Mutating a nanobody against a DUF167 domain-containing protein

The target was a DUF167 domain-containing protein from unclassified Candidatus Aminicenantes.

Target sequence: MARMLAVKAQPRSKSPGVEELGPDRFRVRVRAAPEKGKANAEIAERLAAHLGVSPSRLSLVRGAASSRKLFRLET

Starting nanobody, numbered sequentially along the chain, as is the target: QVQLQESGGGLVQAGGSLRLSCAASGSSIRDYIMDWDRQAPGKQRELVATILEDGRTYYADSVKGRFTISRDNAKNTVYLQMNSLKPEDTAVYYCNALYFPDDEPFERYWGQGTQVTVSS

Computed backbone of the complex, before any changes:
């Protein structure tokens, strides 16, 4: 079963974490800078950990260069 | 400020087809991600199909190859073509729209649902 997860990314954070903003809506704070996909990789790892799933179950489907990202979760 | 109205549901025999429509008003859906979800009695709502603003589509495994989502931005309408229907597809089908391109909070709008009943 799939879910679409809307993510507001916050890179360069001193206080990394995942905050639920509503059903399937998250703010994800990461240490990584936004450049060269580093923030996207950390976002996926932290979001997967928060949801209790493997990162391989998440794919970034929109917003690779944007603070607004859409991930597809396969469960 | 989008209002969504689904139509096209009904009773159909297994193996049949239906085409659902989701007519939008209030704003253009051009920049929206559009989903079809369904909910059967006693079950949680599940995502069936998604179409992005750029036309890319995604499907639940249970409907791949049988269902097709499409959009017509000129008519402000999203469709779900359902072929090879099975009794397991019986559910209320909901259209929803996700507004995503602004710096503002995410906005999601739901239709009221349309019943699909597949008899064996």
């Amino acid at each position: 079963m799939a879910r679409m997860l809307a993510v507001k990314a916050q890179p360069r954070s001193k206080s990394p974490g995942v905050e639920e903003l509503g059903p399937d809506r998250f703010r994800v704070r990461v240490r990584a800078a936004p450049e060269k996909g580093k923030a996207n990789a950390e976002i996926a790892e932290r979001l997967a950990a928060h949801l209790g799933v493997s990162p391989s179950r998440l794919s970034l489907v929109r917003g690779a260069a944007s603070s607004r990202k859409l991930f597809r979760l396969e469960t | 400020q989008v209002q969504l109205q689904e139509s096209g549901g009904g009773l159909v025999q297994a193996g049949g087809s239906l085409r659902l429509s989701c007519a939008a008003s209030g704003s253009s859906i051009r920049d929206y991600i559009m989903d079809w979800d369904r909910q059967a009695p006693g079950k949680q709502r599940e995502l069936v199909a998604t179409i992005l603003e750029d036309g890319r589509t995604y499907y639940a495994d249970s409907v791949k190859g049988r269902f097709t989502i499409s959009r017509d931005n000129a008519k402000n309408t999203v469709y779900l073509q359902m072929n090879s229907l099975k009794p397991e597809d019986t559910a209320v089908y909901y259209c929803n729209a996700l507004y995503f391109p602004d710096d503002e909070p995410f906005e999601r709008y739901w239709g009221q649902g349309t019943q699909v009943t597949v008899s064996s």

Every structure and binding outcome here was computed rather than measured.

The first mutant carried T50R in the binder's CDR2. The starting design had no reliable placement on the target, so the threonine had no assignable partners. The bottom line on T50R was poorer predicted binding. The mutant could not be placed reliably either, leaving no contacts to explain the drop.

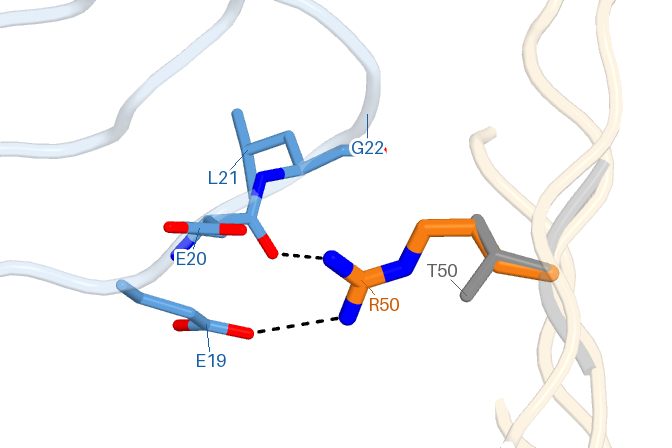
T50R near target E19, E20, L21 and G22, with the old binder laid onto the new pose, the old side chain gray, the new one orange and target residues blue. These views use one predicted model apiece and draw its polar contacts as dashes; a bond that most other predictions lack is treated as absent in the text.

D103P replaced a CDR3 aspartate, likewise without defined partners. The binder's predicted grip tightened, and this became the running best. The nanobody now settled into a definite pose, with P103 just grazing target R68. So light a contact suggested an indirect effect, perhaps proline restricting the shape of this version of the loop.

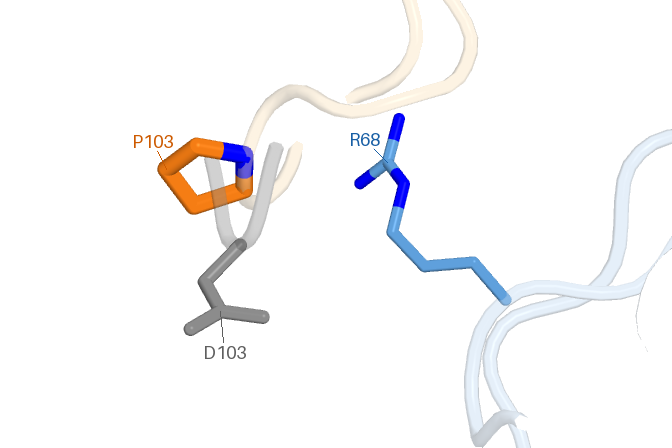
D103P beside target R68.

Y58V shortened a CDR2 tyrosine that lay against target M4, V61 and R72. After this mutation, the binder was predicted to bind far more loosely. It lost its defined pose, probably because a short, branched valine could not cover the surface that the aromatic ring had spanned.

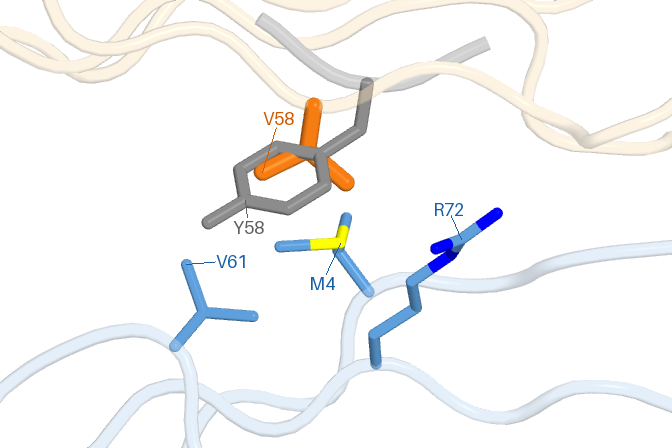
Y58V with target M4, V61 and R72.

F106L changed a CDR3 phenylalanine that rested on target A6, V7, R25 and R68 and made a backbone hydrogen bond to R25. Predicted binding held about steady, and the running best kept F106. The leucine retained the hydrogen bond and all the packing except that on R25, while binder F100 picked up target L70. An aliphatic side chain of this size could apparently stand in for the ring.

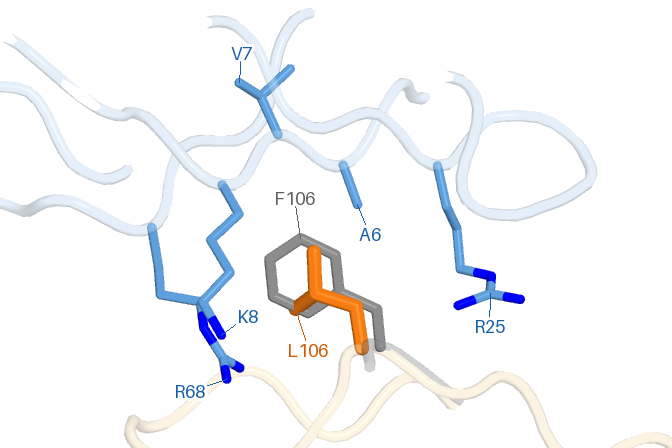
F106L with target A6, V7, K8, R25 and R68.

The next mutant combined P105Q, F106Q and R108A in CDR3. Binder P105 had brushed target R25, and binder R108 had brushed target M4, while F106 sat on the patch around target A6 and V7. The net result was much poorer predicted binding, with no dependable pose. A polar glutamine on that hydrophobic patch was a plausible cause, but the three mutations could not be separated.

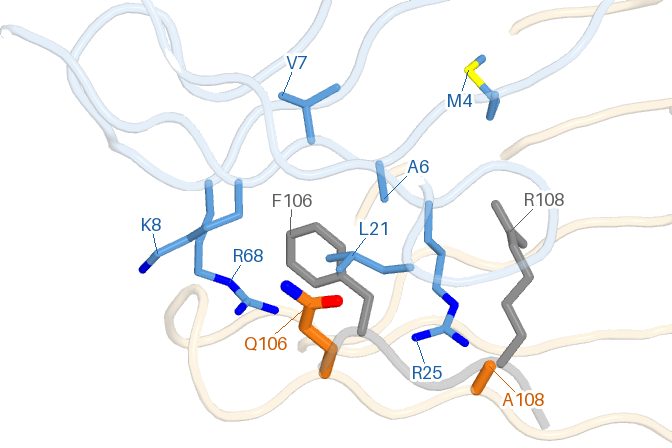
F106Q and R108A, with the mutant laid onto the earlier design's pose, near target M4, A6, V7, R25 and R68.

Y58R put an arginine in place of the CDR2 tyrosine covering target M4, V61 and R72. The modelled grip loosened greatly, and the binder had no settled position. Arginine had the length that valine lacked, but it offered no aromatic ring and would have brought positive charge near target R72, so reach alone seemed insufficient.

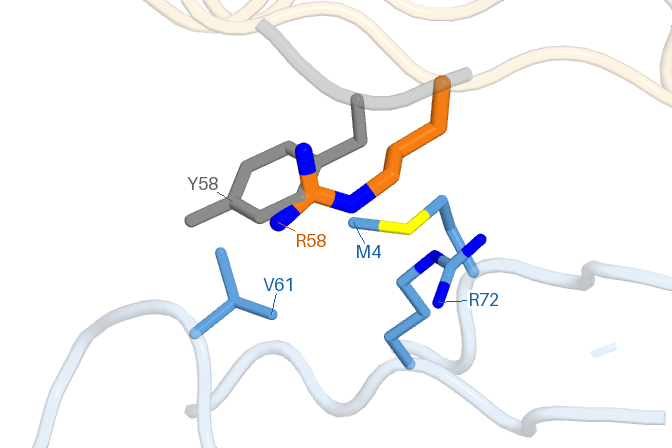
Y58R with target M4, V61 and R72.

F106S exchanged the CDR3 ring lying on target A6, V7, R25 and R68 for a small polar side chain. With serine there, the binder was expected to bind far more weakly. No reliable pose emerged. Set beside the tolerated leucine, this suggested that position 106 needed hydrophobic bulk.

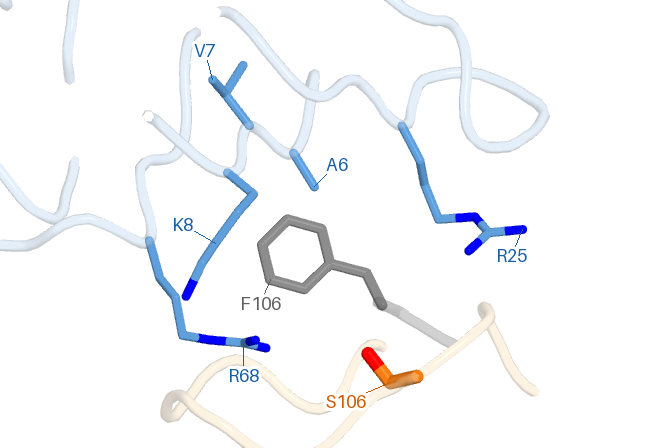
F106S, with the mutant laid onto the earlier design's pose, near target A6, V7, K8, R25 and R68.

F100M altered another CDR3 phenylalanine, which leaned on target R62, R68 and K69 and made a backbone hydrogen bond to R68. Predicted binding improved over the running best, and M100 was carried forward alongside P103. Methionine kept the same packing partners without the hydrogen bond, and binder R56 no longer sat close to the like charge of target R62. A flexible, unbranched side chain may have fitted better among these long basic residues, and the eased repulsion may also have helped.

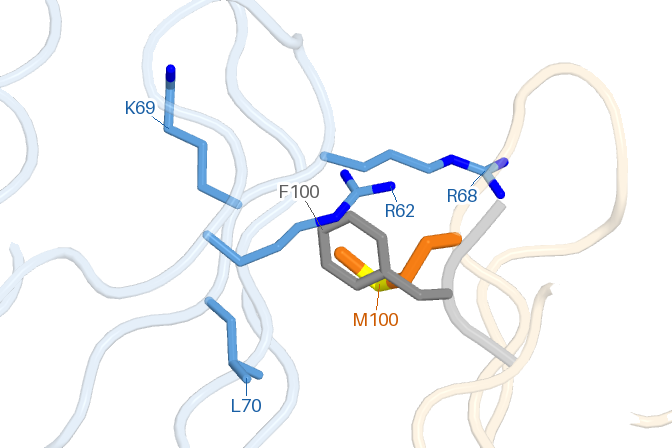
F100M with target R62, R68, K69 and L70.

F106P replaced a phenylalanine that, in the new running best, touched target A6, V7, K8, L21 and R68, with its backbone bonded to R25. The verdict was much poorer predicted binding. Proline kept the hydrogen bond but packed only against A6 and R25. Binder L98 and M100 gained target A6, M100 lost target R62, and binder D102 formed a salt bridge with target K8. These rearrangements apparently could not make up for the missing bulk.

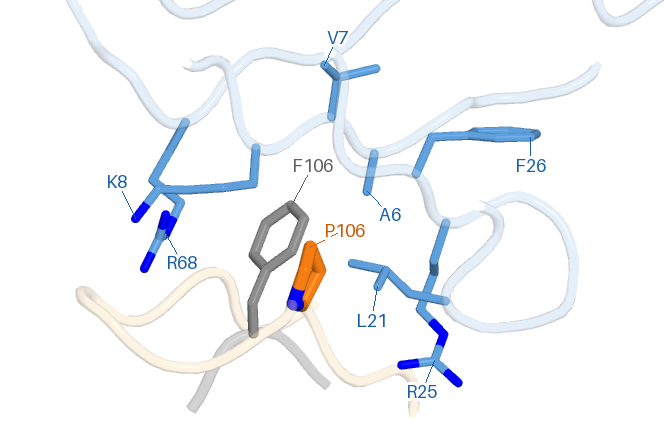
F106P with target A6, V7, K8, L21, R25 and R68.

I33Y enlarged a CDR1 isoleucine that rested against target L70. The predicted hold on the target slackened sharply. With no trustworthy pose, the cause was uncertain, though tyrosine may have been too large for the space beside L70.

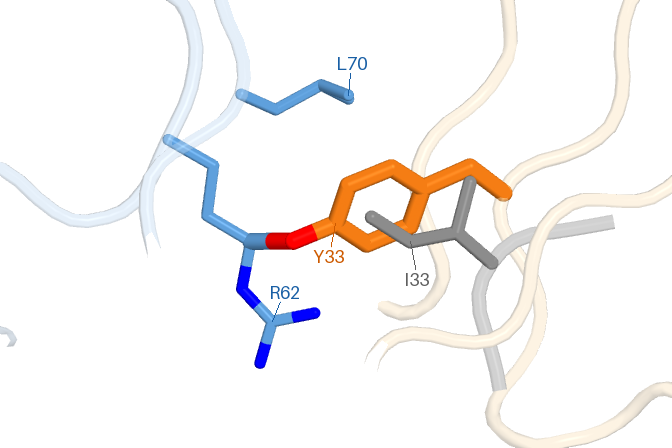
I33Y with target R62 and L70.

R30S in CDR1 came together with P103D and F106L in CDR3. R30 had no consistent target contact, P103 grazed target R68, and F106 lay on target A6, V7, K8, L21 and R68. After these mutations, the binder was predicted to bind more tightly, and all three entered the running best.

Neither S30 nor D103 held a steady contact, while L106 touched target A6, V7 and R68 and kept the backbone bond to R25. Binder L52 and L98 gained packing on target R62 and A6, respectively; binder M100 lost target K69, and binder D102 lost its salt bridge to target R68. No single mutation could take the credit, particularly as F106L had earlier been neutral. The return to aspartate did show that proline at 103 was dispensable in this background.

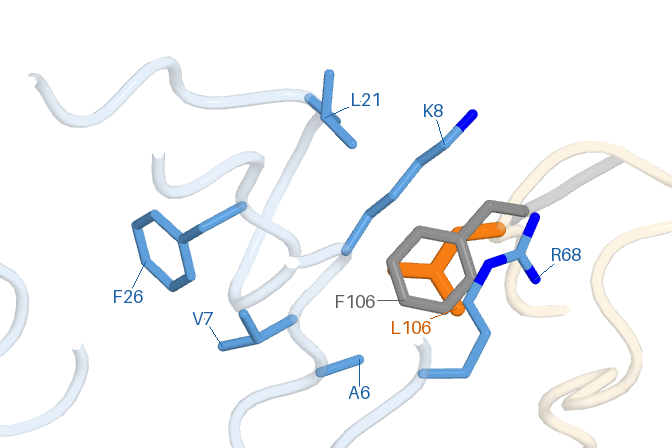
F106L with target A6, V7, K8, L21, F26 and R68.

E53D shortened a CDR2 glutamate that formed a salt bridge with target R62. Computed binding stayed about level, and the running best retained E53. Aspartate preserved the bridge, while binder M100 regained target K69 and binder L52 slipped off R62. Either acid seemed able to reach the flexible arginine.

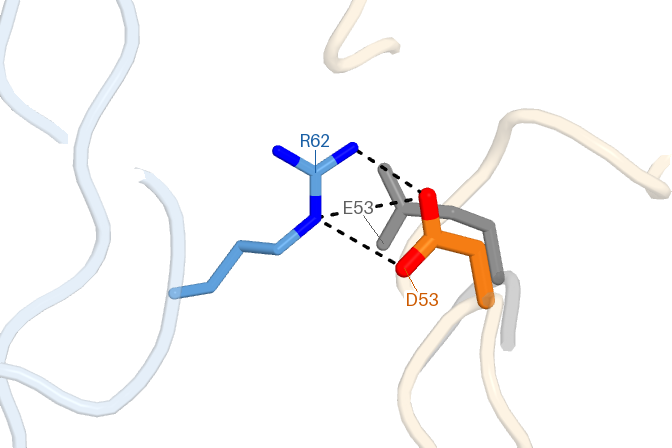
E53D beside target R62.

Another mutant combined I33V, L106V and E107K. Binder I33 had touched target L70, L106 had covered target A6, V7 and R68, and its CDR3 neighbour E107 had formed a salt bridge with target R25. The upshot was far poorer predicted binding, without a well-defined pose. Two hydrophobic side chains had shrunk and a charge facing an arginine had been reversed, and any of these could have contributed.

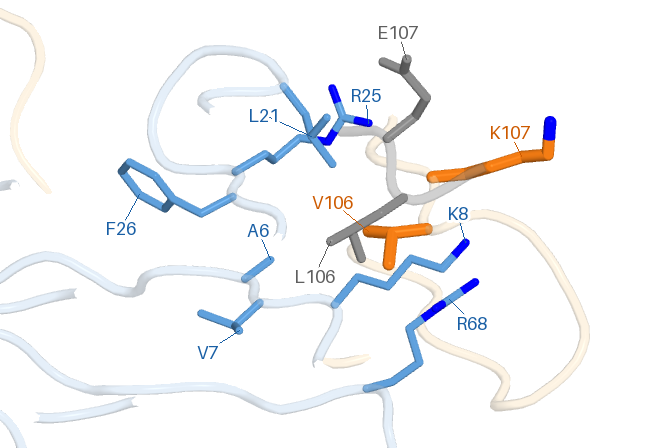
L106V and E107K with target A6, V7, R25 and R68.

M100F restored the original ring where methionine lay against target R62 and R68. The modelled grip loosened greatly. Phenylalanine actually touched more of the target, reaching R62, R68, K69 and L70, but binder I33, L98 and L106 lost their contacts with target L70, A6 and V7, respectively. The rigid ring seemed to make its own contacts at the expense of the surrounding interface.

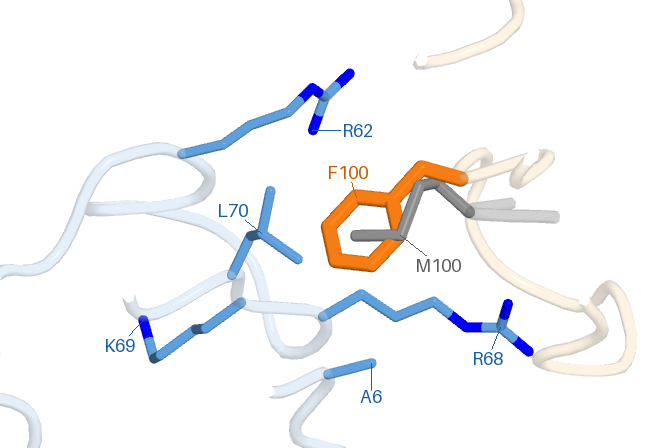
M100F with target A6, R62, R68, K69 and L70.

I33V, M100F and L106F were then made together, at positions that respectively touched target L70, the R62 and R68 pair, and the patch around A6 and V7. Afterwards, the binder was expected to bind much more loosely. V33 still reached L70, F100 contacted target R68 and K69 with a backbone bond to R68, and F106 spread over target A6, V7, K8 and R25.

Elsewhere, binder Y58 traded packing on target R72 for a hydrogen bond to the V61 backbone. Binder P101 and E104 lost their backbone bonds to target R68, although P101 gained one to target K8 and binder D102 gained a salt bridge with R68. M100F had been damaging alone and could have accounted for the drop, leaving the roles of the other two unresolved.

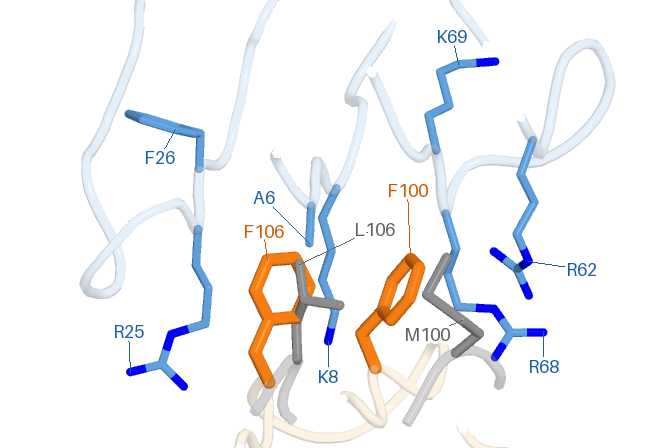
L106F and M100F with target A6, K8, R25, R62, R68 and K69.

M100Y placed tyrosine where methionine met target R62 and R68. Predicted binding deteriorated steeply against the running best, and the binder could no longer be placed with confidence. Both aromatic residues had now fared worse than methionine, consistent with a site that suited a slimmer, more adaptable side chain.

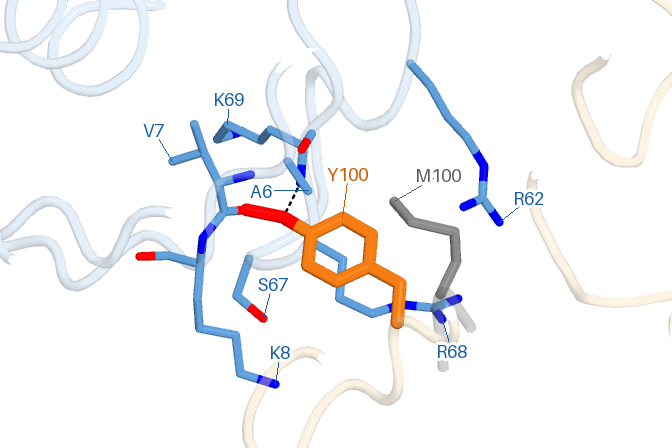
M100Y with target A6, R62, S67, R68 and K69.

P101W replaced a CDR3 proline whose backbone made a hydrogen bond to target R68. The bottom line was much weaker predicted binding. Tryptophan lost that bond and only skimmed target R62, and binder D102 came off R68. Binder M100 and L106 gained packing on target K69 and R25, respectively, and binder D103 made a backbone bond to target K8. Proline had probably held the loop in a shape suited to R68.

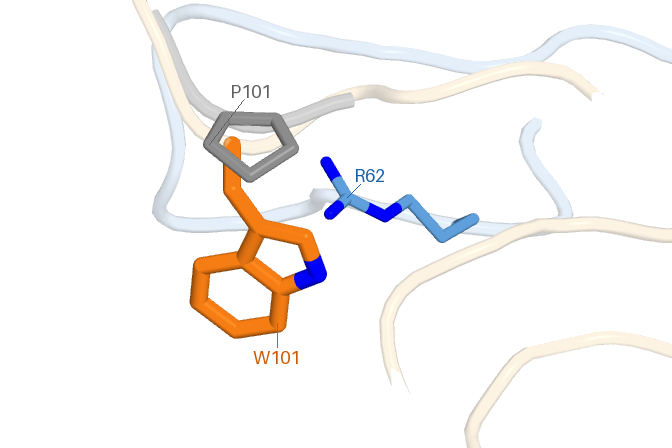
P101W beside target R62.

E107R reversed the charge of the CDR3 glutamate paired with target R25. The predicted grip weakened drastically, and no dependable pose remained. Here the reversal stood alone, and the likeliest explanation was that a salt bridge had given way to repulsion between two arginines.

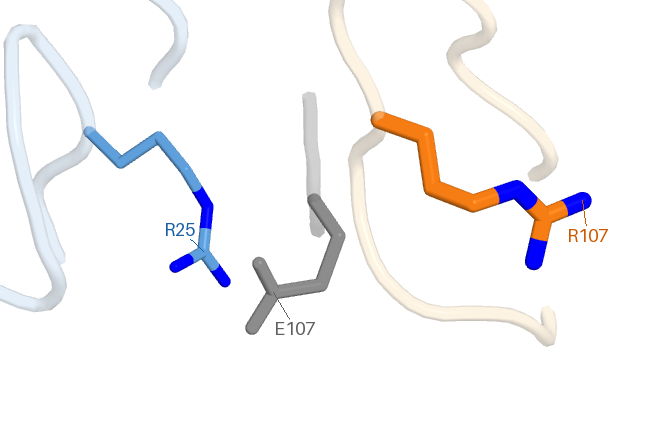
E107R beside target R25.

The best design overall came from the mutant combining R30S, P103D and F106L on the M100 background. With position 103 back to aspartate, it differed from the start by R30S, F100M and F106L. Its predicted binding was far better than the starting design's, though confidence in the modelled interface was only moderate.

Final sequence: QVQLQESGGGLVQAGGSLRLSCAASGSSISDYIMDWDRQAPGKQRELVATILEDGRTYYADSVKGRFTISRDNAKNTVYLQMNSLKPEDTAVYYCNALYMPDDEPLERYWGQGTQVTVSS

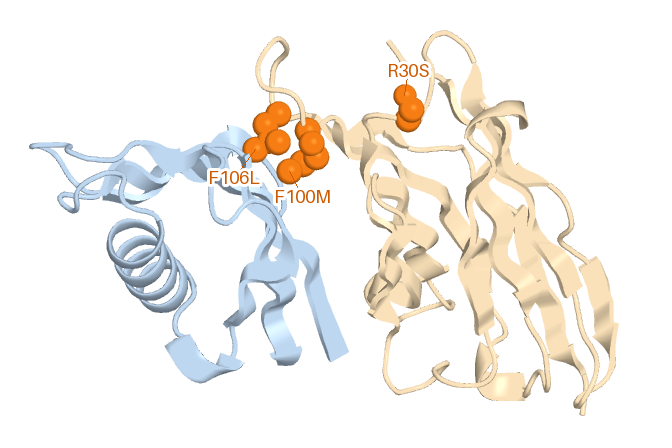
The whole final complex, with the target pale blue, the binder pale orange and the side chains that differ from the start as orange spheres.

Taken together, the predictions favored a binder that laid hydrophobic side chains on the target's strands and met its arginines with acids and backbone hydrogen bonds. In CDR3, that meant flexible methionine at 100 against target R62 and R68, proline at 101 bonding to R68, leucine or phenylalanine at 106 over target A6 and V7, and glutamate at 107 opposite target R25. Outside that loop, they favored isoleucine at 33 on target L70, either acid at 53 beside target R62, and tyrosine at 58 across target M4, V61 and R72. They disfavored aromatic rings at 100, tyrosine at 33, tryptophan at 101, serine or proline at 106, valine at 58, and arginine at 50, 58 or 107 of a binder facing this already basic surface.